# Reading a Binder Interface: HIT Family Hydrolase

Target, a bacterial HIT family hydrolase: MVEALWAPWRMDYILADKKGQKCIFCTVNGRPDRERLILHRTSRSLVMINRYPYSYAHLLVAPVRHVDQIGKLKKAEMADILFNLGVSMEILSKAFHPDGFNVGMNLGQVAGAGIRHHIHFHIVPRWIGDTNFMPALAEVRVIPEHLKQTYRRLFPYFQKLRS

Starting binder, 91 residues: HFRRSFRVFVKVFELLIELYKELAKKFPDLDNLDAKITFTYVKNPDDGKDSISGTLSVIGRGKDGKIYSFTRTFRTTSRNSRFDDDDDDDR

All structures and outcomes below are computed predictions; none has been tested by experiment.

## 1. Trial 1: K36I/T40S/R75K

With K36I/T40S/R75K installed, the binder is predicted to prove inferior to the baseline, which at this point is the starting design. Positions 36 and 40 lie on the binder's strand 1, and position 75 on strand 3. K36 rests against the target's W9, and I36 keeps that contact while adding A7 and R10. S40 retains T40's hydrogen bond to the target's N102. R75 forms a salt bridge with the target's E3, but K75, though still positively charged, makes no lasting contact. That lost charge pair may contribute to the decline, though three mutations share it. The baseline stays.

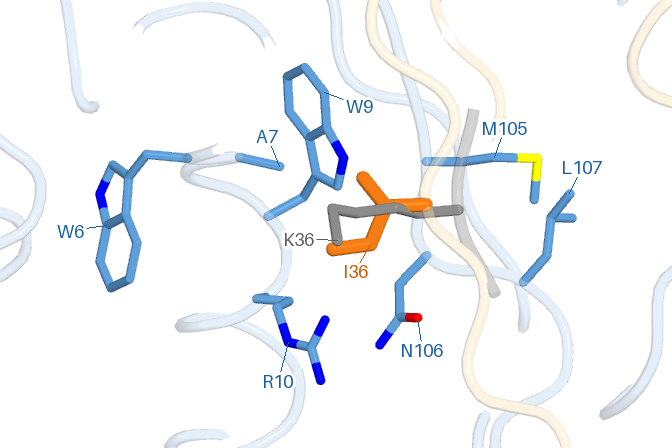
Close-up of K36I, with the old side chain in gray, the new one in orange, and the target's W6, A7, W9, R10, M105, N106 and L107 in blue. Each close-up shows one of several predicted models, with close polar atoms joined by dashes; the discussion ignores those that don't recur across predictions.

## 2. Trial 2: F2Y/D34S/F39D

What is modeled in this case is F2Y/D34S/F39D, and it appears to impair predicted binding severely. In the baseline, F2 on helix 1 sits against the target's M89 and E90, while D34 on strand 1 lies loosely near N106 and Q109. F39, also on strand 1, covers V103 and pairs with it backbone to backbone. With all three mutated, the model can no longer place the binder with confidence, so no new contacts can be read. A plausible factor is F39D, which puts a negative charge where a greasy ring met a valine, but the trial cannot separate the three. The baseline is unchanged.

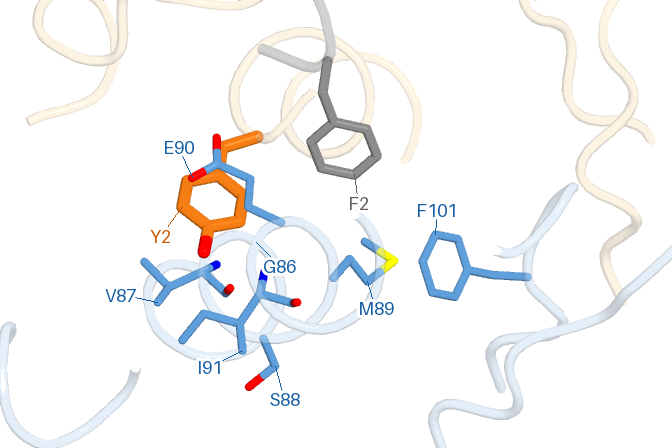
Close-up of F2Y, laid onto the earlier design's pose, with the target's G86, V87, S88, M89, E90, I91 and F101.

## 3. Trial 3: F2Y/F9Y/T40G

Following F2Y/F9Y/T40G, this binder is expected to bind the target far less tightly than the baseline. F2 and F9 both belong to helix 1; F2 meets the target's M89 and E90, and F9 meets L85 and V103. T40 on strand 1 hydrogen-bonds to N102. The variant has no reliable predicted placement. Glycine has no side chain with which to replace T40's hydrogen bond, and each tyrosine brings a polar hydroxyl to a largely hydrophobic area. Either could matter, and nothing here tells them apart. The starting design remains the baseline.

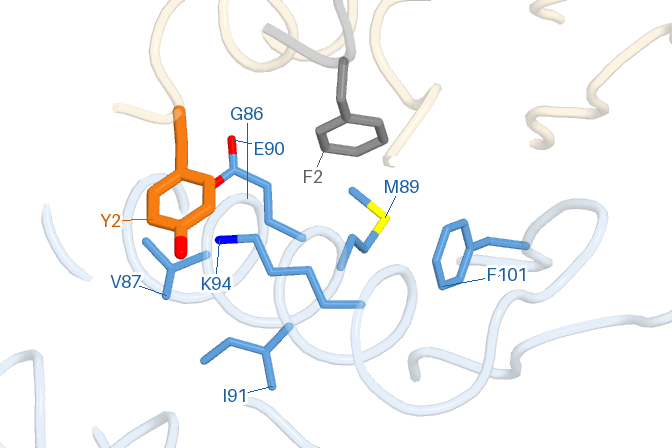
Close-up of F2Y, laid onto the earlier design's pose, with the target's G86, V87, M89, E90, I91, K94 and F101.

## 4. Trial 4: V10L/Y41L

Once V10L/Y41L is made, the interaction with the target is predicted to be strengthened. On helix 1, V10 only comes near the target's L82, whereas the larger L10 makes firm contact with it. On strand 1, L41 preserves everything Y41 did: backbone pairing with F101 and side-chain contact with the same residue. Neighbors on the helix shift too. F6 gains E90 and F101 but leaves G86, F9 trades L85 for M89, and F13 leaves M78. The better fit of L10 against L82 probably helps, but the two mutations arrive together and share the credit. Both are carried forward in the new baseline.

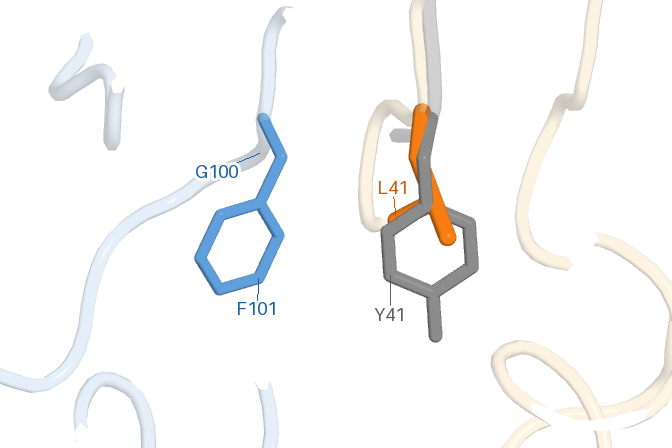
Close-up of Y41L, with the target's G100 and F101.

## 5. Trial 5: F6I/K36N

With F6I/K36N installed, the binder is predicted to prove equivalent to the baseline. F6 on helix 1 touches the target's M89, E90 and F101; I6 keeps the first two and exchanges F101 for G86. On strand 1, K36 rests against N106, while N36 is only loosely near that residue and its neighbors. F2 also resettles, gaining F101 and giving up F83, G86 and V87. Isoleucine is smaller than phenylalanine but still hydrophobic, which may be why the helix tolerates it. The mutations are not adopted.

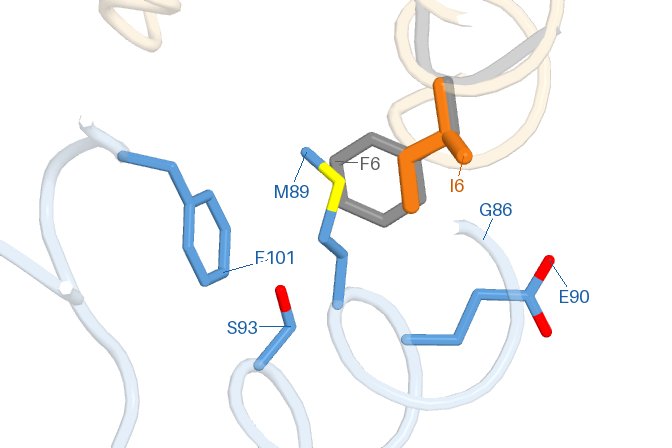
Close-up of F6I, with the target's G86, M89, E90, S93 and F101.

## 6. Trial 6: F9L/F39Y

What is modeled in this case is F9L/F39Y, and it appears to impair predicted binding by a wide margin. F9 on helix 1 spans the target's M89 and V103. F39 on strand 1 also contacts V103 and pairs with its backbone. Two aromatic side chains therefore share one target valine, and both are altered here. The variant's position on the target becomes uncertain. L9 is smaller than the ring it replaces, and Y39 adds a polar group beside V103; either change could be responsible. The baseline keeps both phenylalanines.

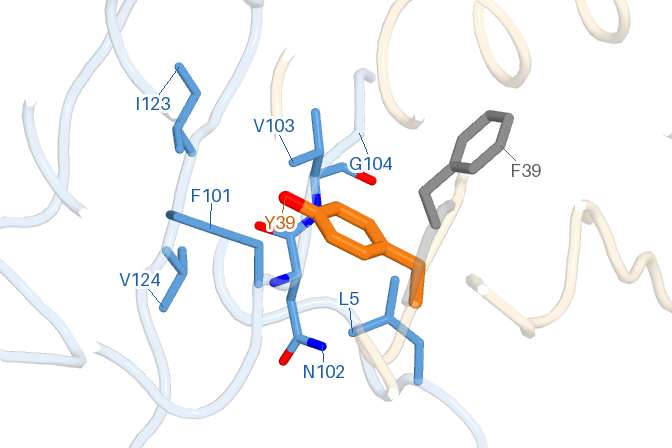
Close-up of F39Y, laid onto the earlier design's pose, with the target's L5, F101, N102, V103, G104, I123 and V124.

## 7. Trial 7: D34N/T40V

Following D34N/T40V, this binder is predicted to bind the target much less tightly than the baseline. Both positions are on strand 1, and neither is a strong contact beforehand: D34 lies near the target's Q109, and T40 near L5, F101 and N102. The mutated binder cannot be placed with confidence. D34N removes a negative charge and T40V a hydroxyl, yet such light contacts do not explain so large a drop. The baseline stands.

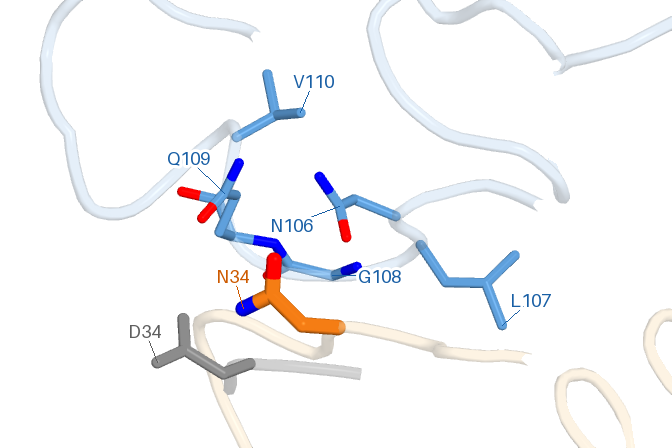
Close-up of D34N, laid onto the earlier design's pose, with the target's N106, L107, G108, Q109 and V110.

## 8. Trial 8: A35I/L41I/V42K

Once A35I/L41I/V42K is made, the interaction with the target is predicted to be badly undermined. All three residues sit on strand 1, the edge that pairs with the target. A35 pairs with L107 through the backbone and touches its side chain, L41 does the same with F101, and V42 nestles against V2. Afterward the model offers no trustworthy arrangement. V42K places a positive charge where a hydrophobic side chain met a valine, a likely liability, but the bulkier I35 and the reshaped I41 cannot be excluded. None is kept.

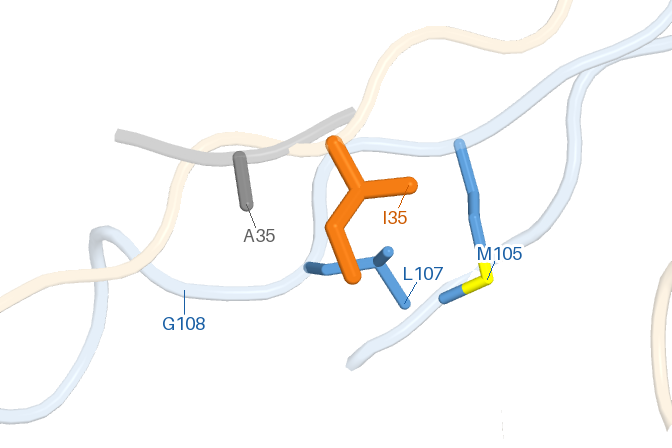
Close-up of A35I, laid onto the earlier design's pose, with the target's M105, L107 and G108.

## 9. Trial 9: F6I/K36N/F39L

With F6I/K36N/F39L installed, the binder is predicted to prove superior to the baseline. The first two mutations are those of trial 5, where they made no difference as a pair, and I6 and N36 make the same contacts as they did there. The new element is F39L on strand 1, so the gain can be traced to it, at least in this company. L39 keeps the backbone pairing with the target's V103 but loses the side-chain contact. Elsewhere F2 moves onto S93 and F101, and R3 comes close to the like-charged K94. These contacts do not explain the improvement. All three mutations join the baseline.

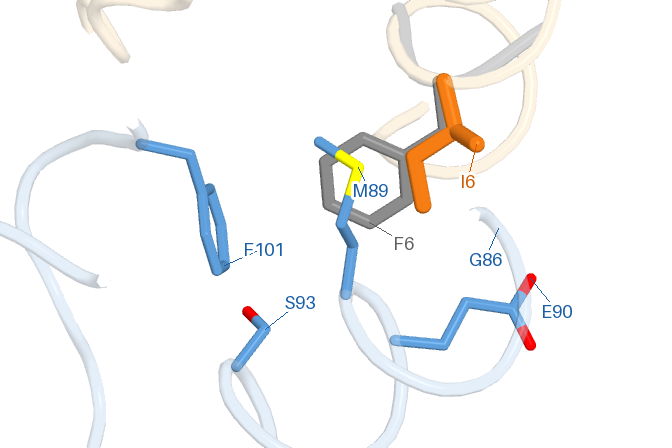
Close-up of F6I, with the target's G86, M89, E90, S93 and F101.

## 10. Trial 10: L30N/T71I

What is modeled in this case is L30N/T71I, and it appears to leave predicted binding unaffected. L30, in a loop, lies near the target's G108, and N30 loses even that. Position 71 on strand 3 is away from the target before and after. Around them, N36 gains a hydrogen bond to N106, while Y20 loses one to the backbone of G108 and D31 loses its backbone pairing with Q109. Peripheral positions like these probably have little influence. The baseline is retained.

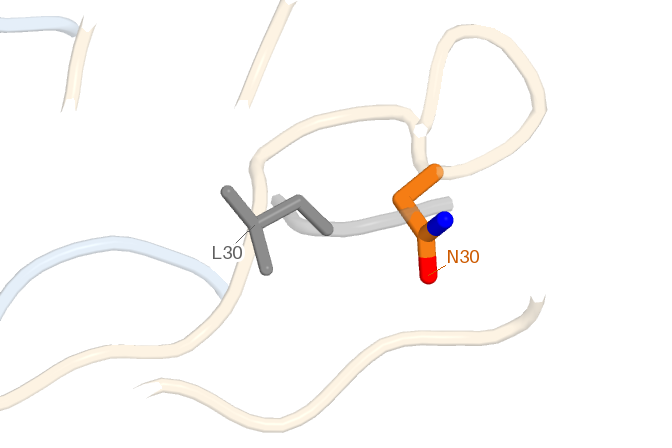
Close-up of L30N, where no target residue is close enough to be drawn.

## 11. Trial 11: E14Y/K21L/N32L

Following E14Y/K21L/N32L, this binder is expected to bind the target as tightly as the baseline. E14 on helix 1 leans on the target's L82, and Y14 does too. Farther along the helix, K21 rests against I70, whereas L21 is only loosely near I70 and G71. N32, in a loop, gives up a slight approach to V110. The Y20 and D31 hydrogen bonds lost in trial 10 disappear here as well, again without a predicted penalty. L82 seems able to accept either glutamate or an aromatic ring as a neighbor. No mutation is adopted.

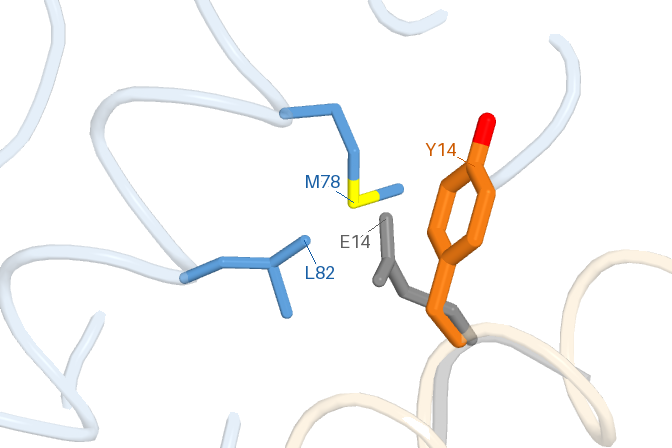
Close-up of E14Y, with the target's M78 and L82.

## 12. Trial 12: F13L/T38F

Once F13L/T38F is made, the interaction with the target is predicted to be preserved as in the baseline. F13 on helix 1 reaches into a hydrophobic group of target residues: L85, V103, M105 and F121. The smaller L13 holds only F121, where I17 now joins it. On strand 1, T38 touches W9, and the larger F38 extends to A7 and N102. Contacts made by Y20, K21 and D31 are lost. Gains at 38 may offset losses at 13, but the pair is not separated. The baseline does not change.

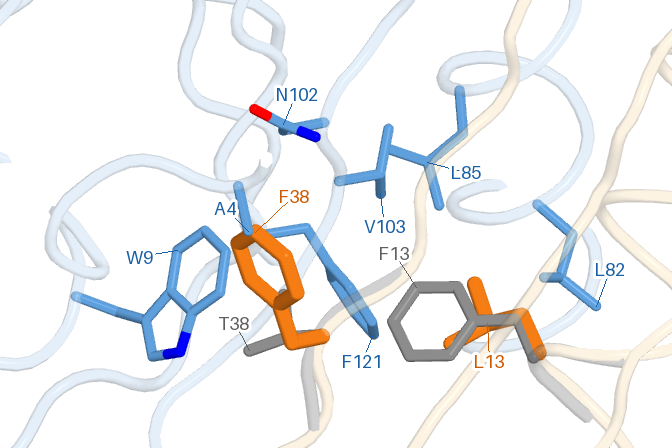
Close-up of T38F and F13L, with the target's A4, W9, L82, L85, N102, V103 and F121.

## 13. Trial 13: F13L/A24K/T71I

With F13L/A24K/T71I installed, the binder is predicted to prove equivalent to the baseline. L13 again keeps only F121 of the target, with I17 beside it. On helix 1, A24 has no partner, but K24 hydrogen-bonds to Q69. Position 71 remains uninvolved. Y20 switches its hydrogen bond from the backbone of G108 to that of L107, A35 adds a backbone pairing with G108, and K21 leaves I70. As in trial 12, leucine at 13 is tolerated, presumably because it stays hydrophobic. The baseline is kept.

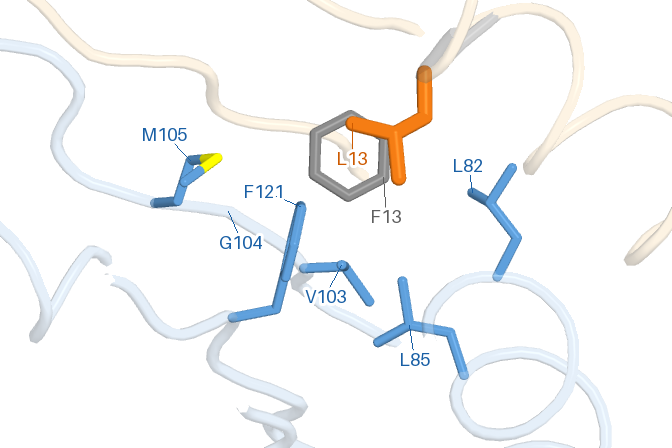
Close-up of F13L, with the target's L82, L85, V103, G104, M105 and F121.

## 14. Trial 14: R3G/L33I/I37P

What is modeled in this case is R3G/L33I/I37P, and it appears to impair predicted binding drastically. On helix 1, R3 forms a salt bridge with the target's E90, and G3 makes no contact. In a loop, I33 stays loosely near L107 and Q109, much as L33 does. On strand 1, I37 pairs with M105 through the backbone and touches L107; P37 touches M105 but loses the pairing. Proline lacks the backbone N–H of other residues, so I37P is a likely contributor, though not an isolated one. The baseline holds.

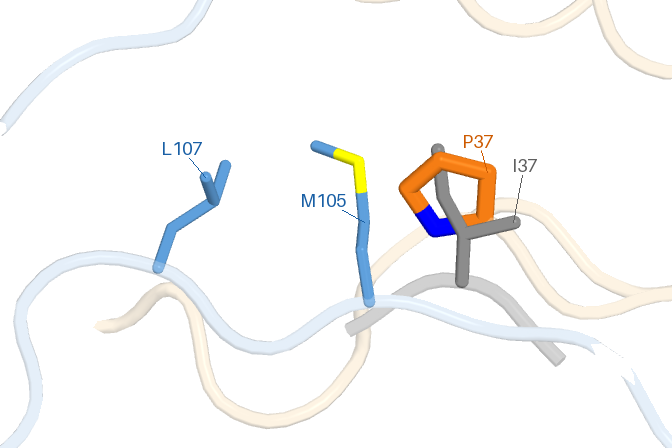
Close-up of I37P, with the target's M105 and L107.

## 15. Trial 15: R3S/A24K

Following R3S/A24K, this binder is predicted to bind the target as tightly as the baseline. Losing R3 removes the salt bridge with the target's E90, but also a positive charge close to K94. S3 still hydrogen-bonds to E90, through its own backbone. K24 now only hovers near Q69. F2 shifts from S93 and F101 to F83, G86 and V87, and L10 loses L82. Relief from the like charge of K94 may balance the missing salt bridge. Neither mutation is carried forward.

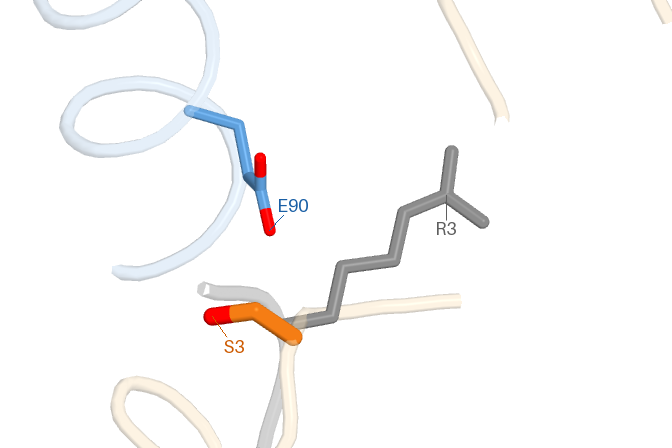
Close-up of R3S, with the target's E90.

## 16. Trial 16: F2Y/F13R/L41V

Once F2Y/F13R/L41V is made, the interaction with the target is predicted to be severely undermined. F2 sits against the target's S93 and F101, F13 fills the space among L85, V103, M105 and F121, and L41 pairs with the backbone of F101. The model loses confidence in where the variant sits. Arginine brings a charge into a hydrophobic cluster that accepted leucine in trials 12 and 13, so F13R is a reasonable suspect, but F2Y and L41V are present too. The baseline is unaltered.

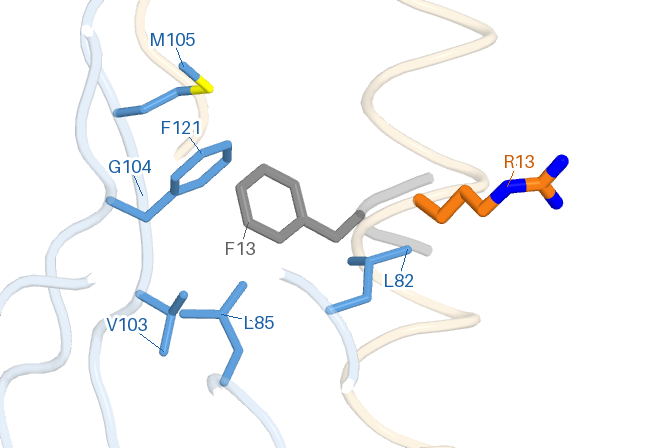
Close-up of F13R, laid onto the earlier design's pose, with the target's L82, L85, V103, G104, M105 and F121.

## 17. Trial 17: F13M/D31N

With F13M/D31N installed, the binder is predicted to prove equivalent to the baseline. M13 retains the target's V103 and F121 but leaves L85 and M105, while I17 gains F121. In the loop, D31 hydrogen-bonds to Q69; N31 merely rests against it, though the backbone pairing with Q109 survives. Y20 loses its bond to the backbone of G108. Methionine, like leucine, is hydrophobic, which fits its acceptance at 13. The baseline stays as it is.

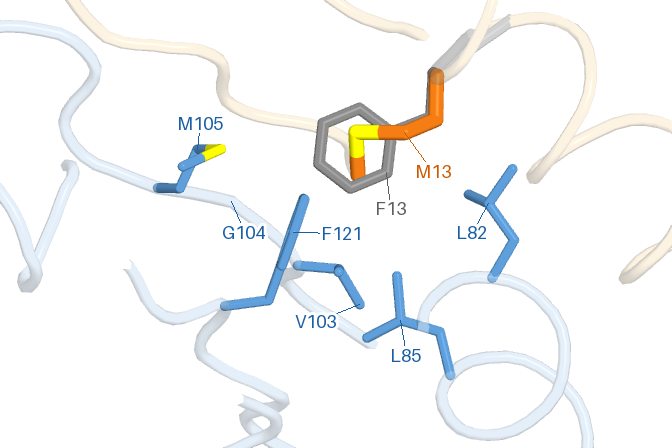
Close-up of F13M, with the target's L82, L85, V103, G104, M105 and F121.

## The Best Design

The best design is the one from trial 9, carrying F6I, V10L, K36N, F39L and Y41L. It is predicted to bind far better than the starting design.

Best binder: HFRRSIRVFLKVFELLIELYKELAKKFPDLDNLDANITLTLVKNPDDGKDSISGTLSVIGRGKDGKIYSFTRTFRTTSRNSRFDDDDDDDR

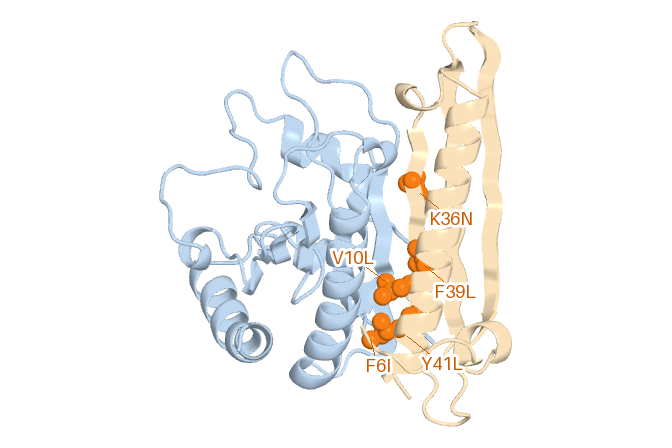
The whole final complex, with the target in pale blue, the binder in pale orange, and the side chains that differ from the start as orange spheres.

## What This Target Wants from a Binder

The predictions favor a hydrophobic face on helix 1, set against the target's L82, L85, M89, V103, M105 and F121. Leucine suits position 10, and position 6 accepts phenylalanine or isoleucine. Position 13 takes phenylalanine, leucine or methionine; arginine there appears only in a heavily losing combination. Phenylalanine is the safer choice at 2 and 9: every set that replaces either one loses badly, though always with other mutations present.

Strand 1 needs an unbroken backbone able to pair with the target's F101, V103, M105 and L107, which argues against proline at 37. Leucine at 39 has the clearest support of any single change, while aspartate and tyrosine there occur only in large losses. Leucine at 41 belongs to an improving pair; isoleucine and valine do not share that record. Small alanine at 35, threonine at 40 near N102, and hydrophobic valine at 42 near V2 are sensible to keep, since the sets altering them all fall behind, though none is tested alone.

The edges are more forgiving. Positions 14, 21, 24, 30, 32 and 71 change without a predicted cost, and so do R3S and D31N. Effort is better spent on the helix face and the pairing strand, keeping charge away from the hydrophobic cluster.